# Mutating an antibody Fv against the RNA-binding protein Hfq

Target, Hfq: MKATYNIQDYFLNQLRKDSVPTTVFLISGYQLRGLIKSFDNFTVILESEGKQQLIYKHAISTFAPARNVTLYEQETETEEVTR

Starting Fv, with VH and VL each numbered sequentially: VH: EVQLQESGPSLVKPSQTLSLTCSVTGDSISSGLWSWIRKFPGNKLEYMGYIPNEIFKNYHPSLKSRISITRDTSKNQYYLQLNSVTTEDTATYYCASNVGDVWGAGTTVTVSS VL: DIVLTQSPATLSVTPGDSVSLSCRASQSVFLFFHWYQQKSHESPRLLIKYKNELVSGIPSRFSGSGSGTDFTLSINSVETEDFGMYFCQQTMHNPFTFGGGTKLEIK

A model of the two together, with the target as the first chain:
Amino acid sequence: MKATYNIQDYFLNQLRKDSVPTTVFLISGYQLRGLIKSFDNFTVILESEGKQQLIYKHAISTFAPARNVTLYEQETETEEVTR
Amino acid sequence: EVQLQESGPSLVKPSQTLSLTCSVTGDSISSGLWSWIRKFPGNKLEYMGYIPNEIFKNYHPSLKSRISITRDTSKNQYYLQLNSVTTEDTATYYCASNVGDVWGAGTTVTVSS
Amino acid sequence: DIVLTQSPATLSVTPGDSVSLSCRASQSVFLFFHWYQQKSHESPRLLIKYKNELVSGIPSRFSGSGSGTDFTLSINSVETEDFGMYFCQQTMHNPFTFGGGTKLEIK
């Protein structure tokens, strides 16, 4: 079974797991700042000091995290063949 | 490493337009956040604005009517234009990557008759 | 606009002393708070980002702490190269703003 790499899900999950301070740029030009708490296929929950906002993904232009996300973790599996 | 350097006139007359260039090496300005910040006499810092991409312009509200920040990706340079300057615009001007991660050396601009 | 009030305006110390610089925000800035150092004839240098994250290359004697409106930069055992201006900055609310600075000087 091949694992399908979804860069969006991987990226968002890393921001969520590591509580990375993030700026969300909306296509309207508005900017929201906080921590990614949750997401699904259509939405992202952003939280700042206990206050949550549900943001529809189609309204989002860019995520700007405070720290880079490492995008290479899915590349580390190595299979050793022994005879 | 990213390096930034400001260039432009050191003296500008009141009512004229101040134009500064930031030359960037070690990274491409086609993406990312690129800022202008100024320091007034008396050690007051003001965040003038930044450009994250072609859609967003984030300017200080008091400057919004007379400021423009633009980029030229072919030269790897971005620019500050400040119209209708007064002596109150006398400051050291810095360009900076992101919202302040790496700063240029700064260029002092005096607005005087 | 968010006002950042730094105190004290000037702090005179002997090398080897430990010090704390204070910055108070007029409303919460959550984690979007940063500290800069500017020595004479130099550009500002980022020391601490996002309240308490030490920037790579900055000595470990620097540390940051805070609670959304009240932030502290601590320097354990001040060295002679640490004298200069220190500025706080918030990037939670537009426009981004800086504090008025604290001058750290030799006693």

All structures and outcomes described here came from computation, and no affinity was measured.

1. The first variant carried three VL mutations: F to V at position 30, M to Q at 92 and F to Q at 96. F30 had rested against Hfq G34, L35, S48 and E49, while M92 and F96 lay against Hfq R33, with M92 also making a backbone hydrogen bond to it. The calculation strongly disfavored the variant and gave no reliable pose. Losing nonpolar surface at two sites was a plausible cause, though no single mutation could be blamed.

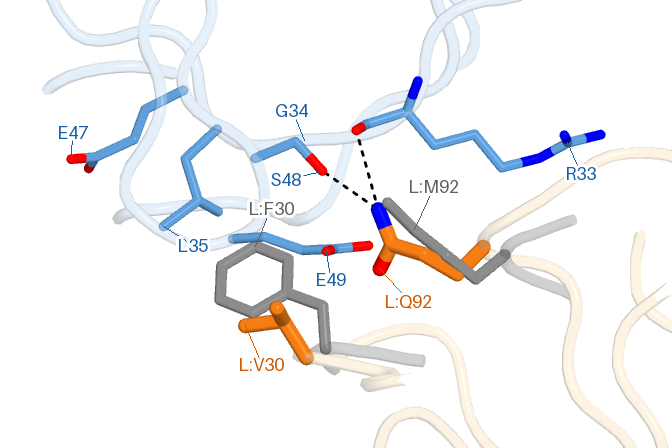
F to V at VL 30 and M to Q at VL 92 are shown near Hfq R33, G34, L35 and E49, with old side chains gray, new ones orange and target residues blue. Here and below, any dashes link polar atoms that lie close in one sampled model; the discussion ignores those that don't recur across predictions.

2. I to R at VH position 55 replaced a residue with no consistent target contact. The modelled interaction was essentially unchanged, and the starting design remained the running best. The arginine reached the backbone of Hfq I27, but an exposed hydrogen bond may gain little over bonding to water.

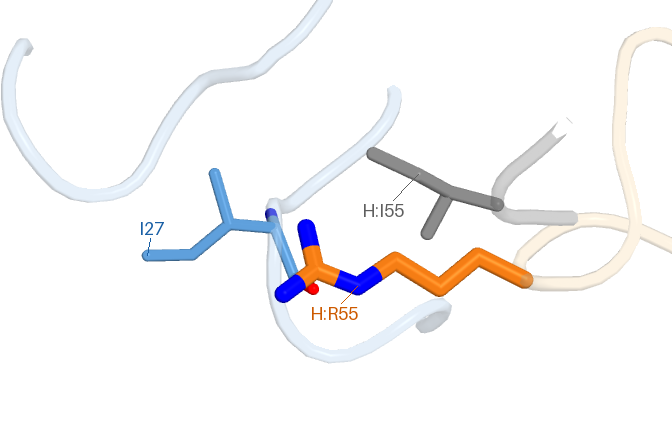
I to R at VH 55 is shown with Hfq I27.

3. This variant combined Y to S at VL position 50, T to V at VL 91 and N to V at VL 94. The tyrosine had covered Hfq P21 and A66, and the other two had hydrogen-bonded to Hfq R33, T91 through backbone. The modelled interaction became much weaker, with no dependable pose. Serine probably left a gap, and valine could not supply asparagine's side-chain hydrogen bond.

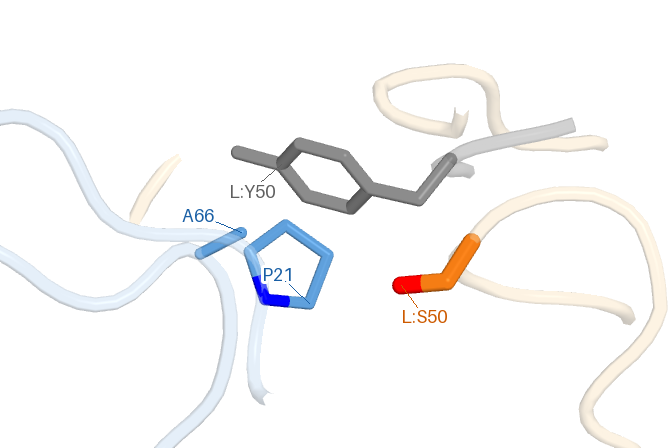
Y to S at VL 50 is shown beside Hfq P21 and A66.

4. N to E at VL position 94 altered a hydrogen-bond partner of Hfq R33. The calculation rated the variant about level with the running best, and it was not kept. The glutamate formed a salt bridge with R33 and a hydrogen bond to Hfq Q31, while VL K49 gained a bond to the backbone of Hfq A66. The cost of stripping water from a charged group may have offset these gains.

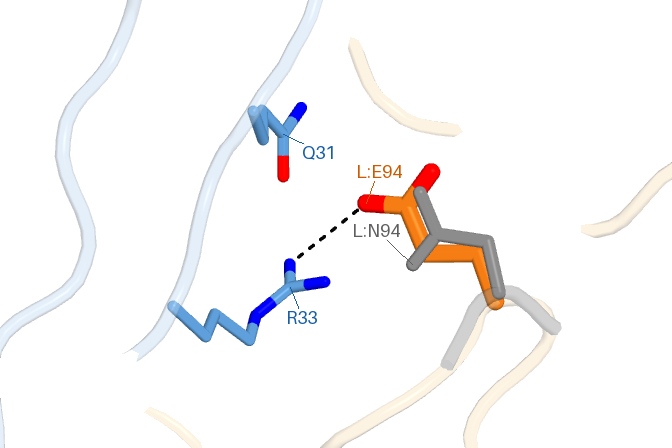
N to E at VL 94 is shown with Hfq Q31 and R33.

5. Next came F to Y at VH position 56, Y to D at VL 50 and M to Q at VL 92. VH F56 had sat against Hfq F25, L26, G29 and S61, VL Y50 against Hfq P21 and A66, and VL M92 against Hfq R33. The combination was heavily disfavored and could not be placed with confidence. Each mutation added polarity at a packing contact, which probably suited these surfaces poorly.

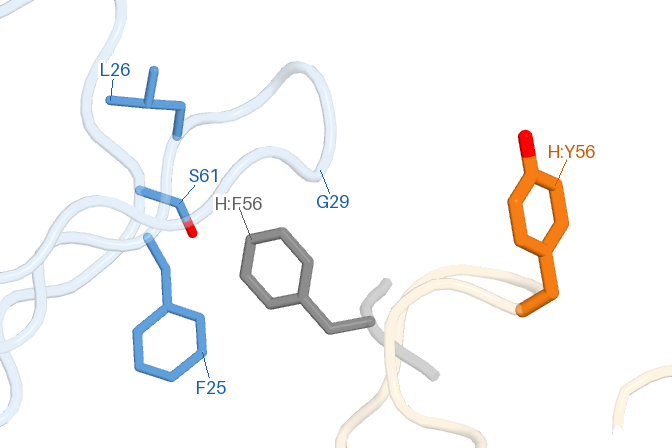
F to Y at VH 56 is overlaid on the earlier design's pose, near Hfq F25, L26, G29 and S61.

6. The mutations were F to W at VH position 56, L to Y at VL 31 and Y to L at VL 50. The original residues had touched, respectively, the patch around Hfq F25, Hfq L35, and Hfq P21 and A66. A far weaker interaction was predicted, and the pose was uncertain. Two larger rings may have crowded the interface while leucine removed a flat face, suggesting that shape mattered as well as hydrophobicity.

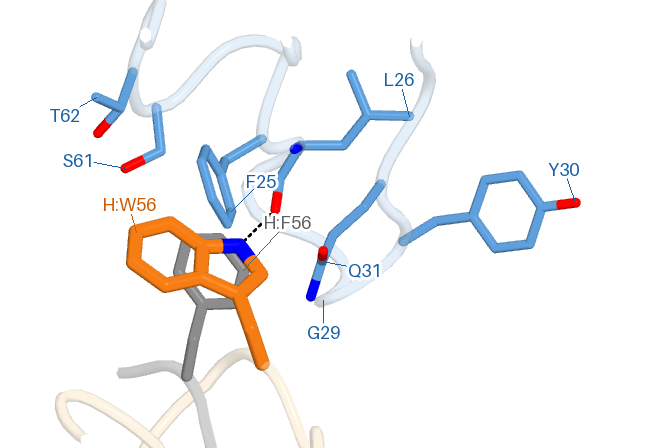
F to W at VH 56 is shown among Hfq F25, L26, G29 and S61.

7. Y to H at VH position 50 accompanied S to Y at VL 28 and T to E at VL 91. VH Y50 had both leaned on Hfq F25 and hydrogen-bonded to Hfq Q31. VL S28 had bonded to Hfq E49, and VL T91 through backbone to Hfq R33. The calculation came out strongly against this variant, yielding no trustworthy pose. Histidine may have lacked tyrosine's reach, and the larger VL residues may have lacked room.

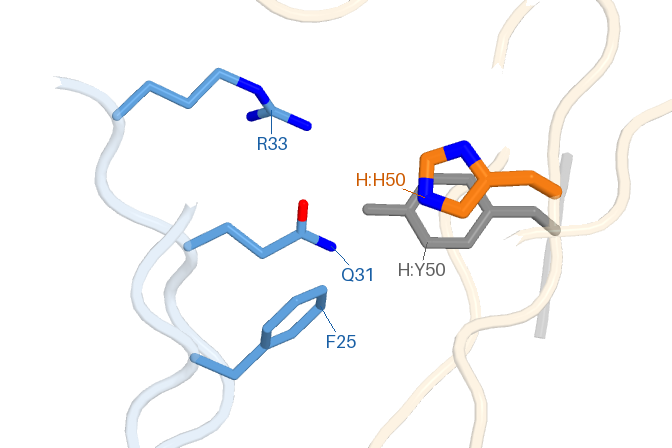
Y to H at VH 50 is shown with Hfq F25, Q31 and R33.

8. This variant joined Y to F at VH position 50, F to D at VL 30 and E to I at VL 53. VH Y50 had contacted Hfq F25 and Q31, VL F30 had covered the patch from Hfq G34 to E49, and VL E53 had paired with Hfq R67. The modelled interaction weakened sharply, and no clear pose emerged. Besides removing a hydroxyl and a salt bridge, the mutations put an acid near Hfq E49, where repulsion was likely.

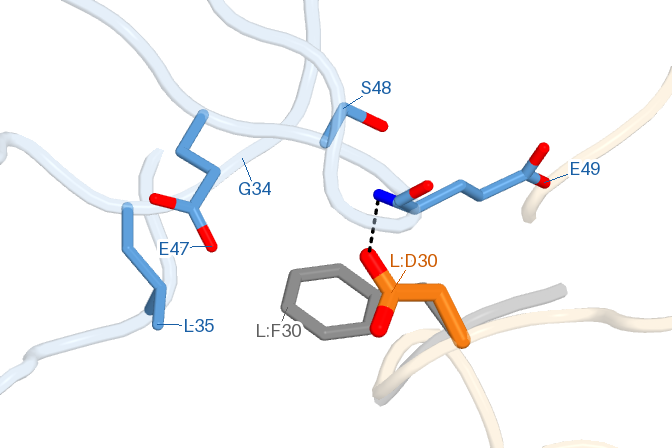
F to D at VL 30 is shown near Hfq G34, L35, E47, S48 and E49.

9. Three VL mutations were made together: L to R at position 31, F to L at 32 and F to I at 96. L31 had touched Hfq L35, F32 had spanned Hfq P21, T22, R33 and G34, and F96 had flanked Hfq R33. The variant was strongly disfavored, its placement unresolved. Aromatic rings can stack against arginine's flat, charged end, so losing two beside R33 may have been costly, as may adding a charge beside L35.

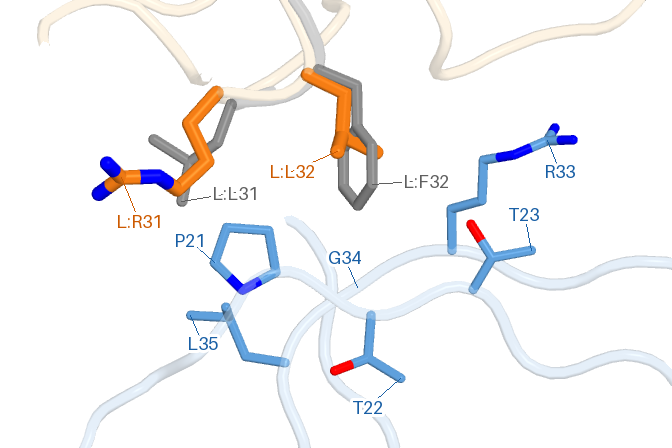
F to L at VL 32 and L to R at VL 31 are overlaid on the earlier design's pose, near Hfq P21, T22, R33, G34 and L35.

10. P to F at VH position 52 was combined with I to R at VH 55 and E to W at VL 53. The proline had touched Hfq F25, the isoleucine had no steady partner, and the glutamate had formed a salt bridge with Hfq R67. The modelled interaction grew stronger, and this variant became the running best. VH F52 met Hfq T62, VH R55 bonded to the Hfq I27 backbone, and VL W53 lay across Hfq P21, A66 and R67, although VL F32 lost contact with Hfq T22. Since the arginine alone had been neutral, added aromatic packing was the likelier explanation, but neither ring was tested separately.

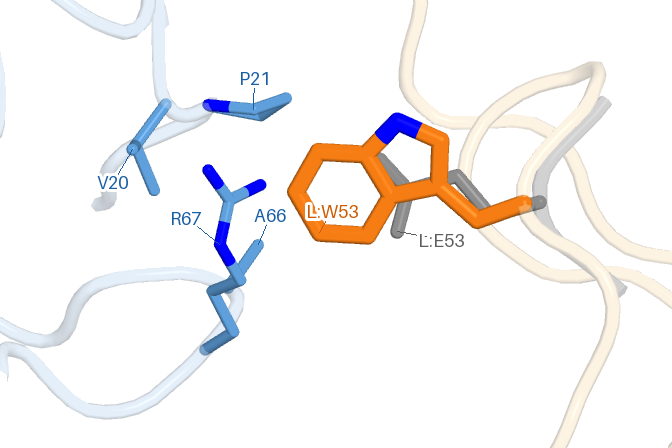
E to W at VL 53 is shown with Hfq V20, P21, A66 and R67.

11. The next mutations, all in VL, were W to E at position 53, M to D at 92 and F to H at 96. W53 had covered Hfq P21, A66 and R67, and the other two had packed against Hfq R33. The calculation disfavored them by a wide margin. E53 recovered its salt bridge, H96 hydrogen-bonded to R33, and D92 kept the backbone bond but sat near the like charge of Hfq E49. VH F52 gained Hfq A64, while VH F56 lost Hfq G29 and VL F32 lost Hfq G34. Polar contacts apparently could not make up for lost packing and added repulsion.

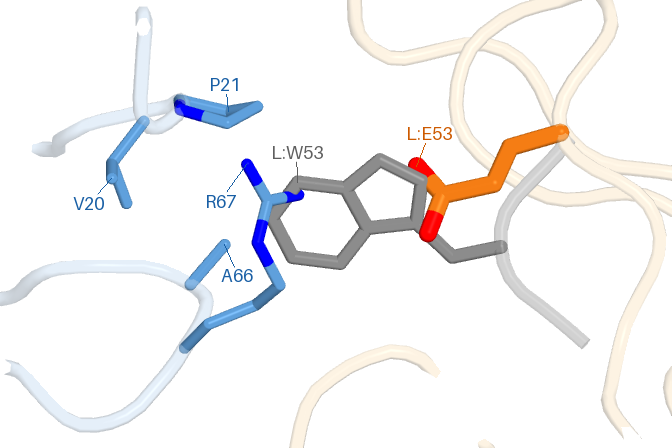
W to E at VL 53 is shown with Hfq V20, P21, A66 and R67.

12. P to T at VL position 95 changed a CDR-L3 residue with no lasting target contact. The calculation favored the variant, which became the running best. The threonine made no steady contact either, but VL S28 now packed against Hfq E49, and VL N94 gained a hydrogen bond to Hfq Q31. Removing proline's backbone constraint may have let neighboring residues settle into better positions.

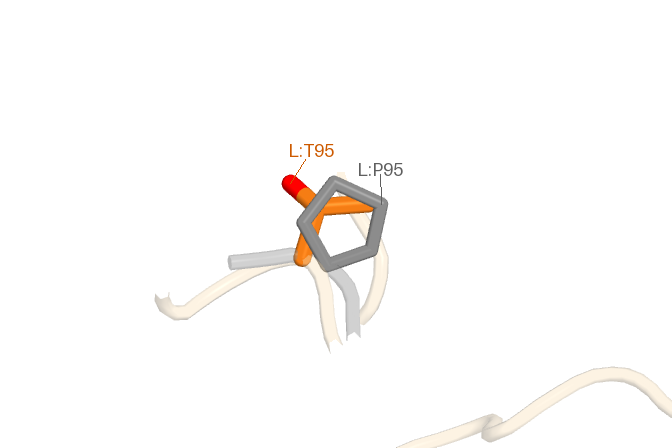
P to T at VL 95 is shown, with no target residue near enough to draw.

13. N to E at VL position 94 was tried in this new background, where the asparagine bonded to both Hfq Q31 and R33. The modelled interaction held roughly steady, so the running best stood. Glutamate packed against R33 and formed a salt bridge with it but gave up Q31, seemingly an even exchange.

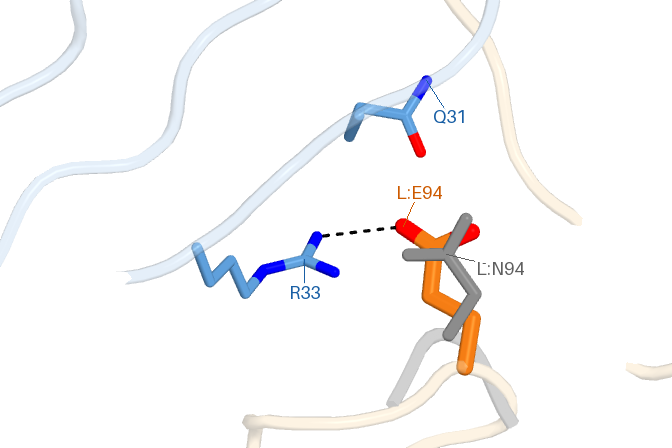
N to E at VL 94 is shown beside Hfq Q31 and R33.

14. S to T at VH position 30 and E to D at VH 54 were combined with N to E at VL 94. Neither VH residue had a regular target contact, whereas VL N94 bonded to Hfq Q31 and R33. A stronger interaction was predicted, and all three mutations entered the running best. VL E94 again packed and paired with R33, while VH T30 and D54 made no steady contact. Because the glutamate alone had been neutral, the contacts did not explain the gain.

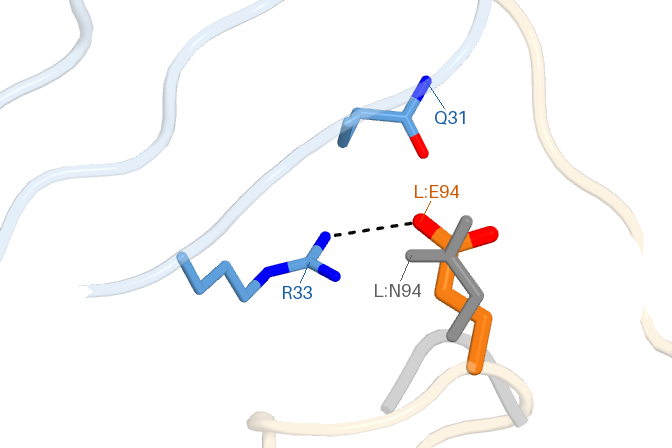
N to E at VL 94 is drawn with Hfq Q31 and R33.

15. R to N at VH position 55 replaced an arginine that, in the running best, hydrogen-bonded to Hfq S61. The variant was disfavored by the calculation. Asparagine found no stable partner, probably because it was too short. Arginine had offered no advantage over isoleucine in variant 2, so its value may have depended on the surrounding mutations.

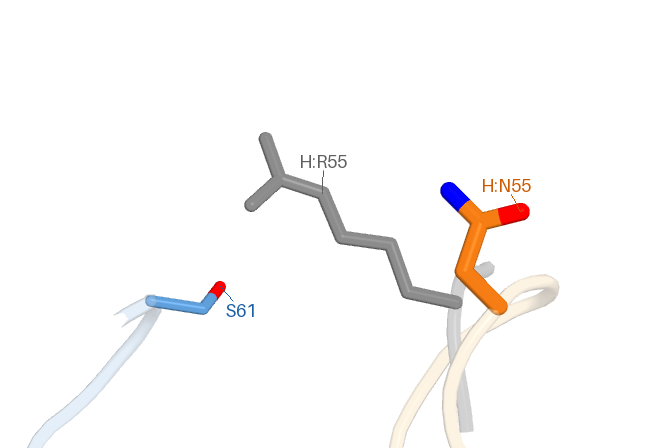
R to N at VH 55 is shown with Hfq S61.

16. This variant carried L to P at VH position 33, F to W at VH 52 and F to I at VL 96. VH L33 had only grazed Hfq F25, VH F52 by now touched Hfq F25, T62 and A64, and VL F96 lay against Hfq R33. The modelled interaction became far weaker. VH P33 and VL I96 made no steady contact, VH W52 lost T62, and the salt bridge from VL E94 to R33 disappeared. The ring at VL 96 may have helped hold R33 in place, although the VH mutations could also have shifted the fit.

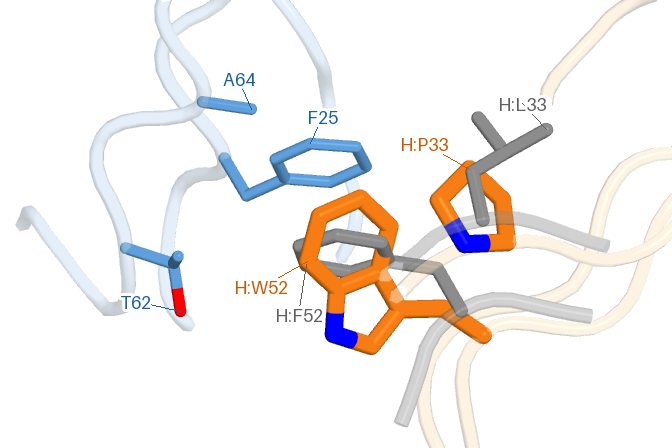
F to W at VH 52 and L to P at VH 33 are shown with Hfq F25, T62 and A64.

17. Y to N at VH position 50 was made with N to F at VH 53 and F to Y at VL 32. VH Y50 had engaged Hfq F25 and Q31, VH N53 had brushed Hfq T62, and VL F32 had rested on Hfq P21, R33 and G34. The calculation strongly disfavored the set and settled on no credible pose. Lost ring packing at F25 was one possible cause, and crowding by the added ring or hydroxyl was another.

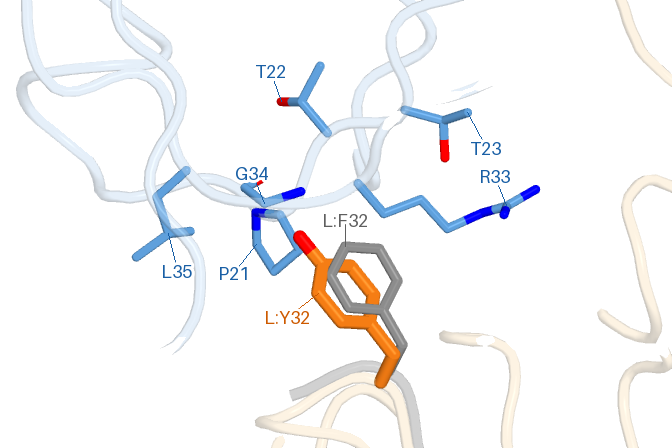
F to Y at VL 32 is overlaid on the earlier design's pose, near Hfq P21, T22, R33 and G34.

18. Here Y to L at VH position 50 joined F to V at VL 30 and F to I at VL 96. VH Y50 had contacted Hfq F25 and Q31, and VL F96 had contacted Hfq R33. VL F30 had covered Hfq G34, L35, S48 and E49, with a backbone hydrogen bond to E49. The modelled interaction was much weaker, and the pose could not be established. All three replacements were nonpolar, suggesting that smaller branched side chains could not reproduce the rings' broad contact.

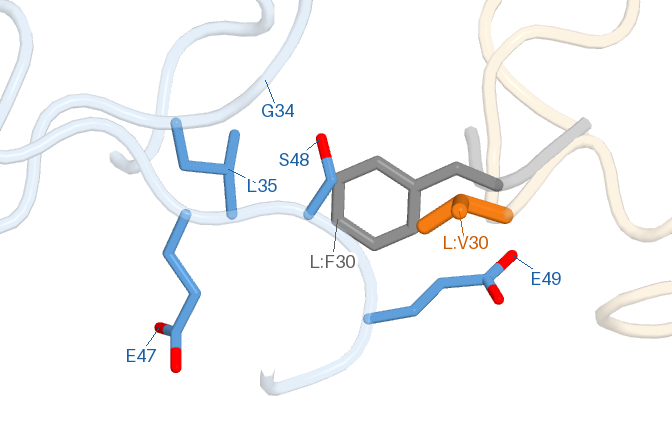
F to V at VL 30 is overlaid on the earlier design's pose, near Hfq G34, L35, S48 and E49.

Variant 14 was the best design overall, with a confidently predicted interface and a far stronger modelled interaction than the starting Fv. It carried T30, F52, D54 and R55 in VH, and W53, E94 and T95 in VL.

Final sequences: VH: EVQLQESGPSLVKPSQTLSLTCSVTGDSITSGLWSWIRKFPGNKLEYMGYIFNDRFKNYHPSLKSRISITRDTSKNQYYLQLNSVTTEDTATYYCASNVGDVWGAGTTVTVSS VL: DIVLTQSPATLSVTPGDSVSLSCRASQSVFLFFHWYQQKSHESPRLLIKYKNWLVSGIPSRFSGSGSGTDFTLSINSVETEDFGMYFCQQTMHETFTFGGGTKLEIK

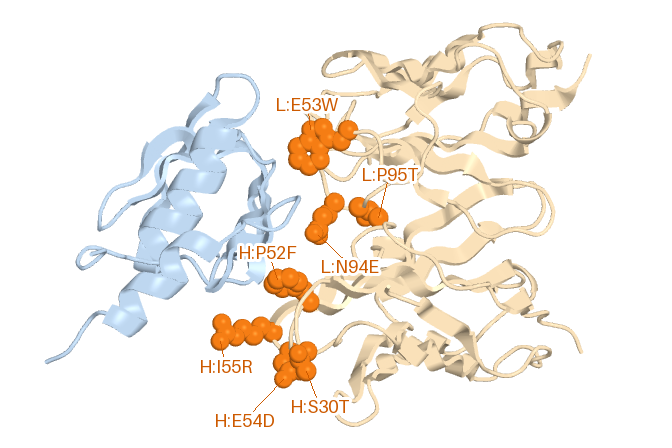
The final complex is shown with Hfq pale blue, the Fv pale orange and side chains that differ from the start as orange spheres.

Against Hfq, the predictions favor aromatic packing over its strands and adjoining loops, supported by a few polar bonds. Around Hfq F25, they favor phenylalanines at VH 52 and 56, a tyrosine at VH 50 that also bonds to Hfq Q31, and an arginine at VH 55 long enough to reach Hfq S61. Around Hfq R33, they favor VL F32, M92 and F96 for packing, backbone bonds from VL 91 and 92, and either asparagine or glutamate at VL 94, with threonine preferred to proline at VL 95. VL F30 and L31 supply nonpolar cover for Hfq L35, with the small VL S28 bonding to Hfq E49, while VL Y50 and W53 supply broad rings for Hfq P21 and A66.

The predictions argue against shrinking these rings or making them polar, enlarging those at VH 52 and 56, and placing acids near Hfq E49. Those warnings rest on combined mutations, so they apply more firmly to the pattern than to any one position.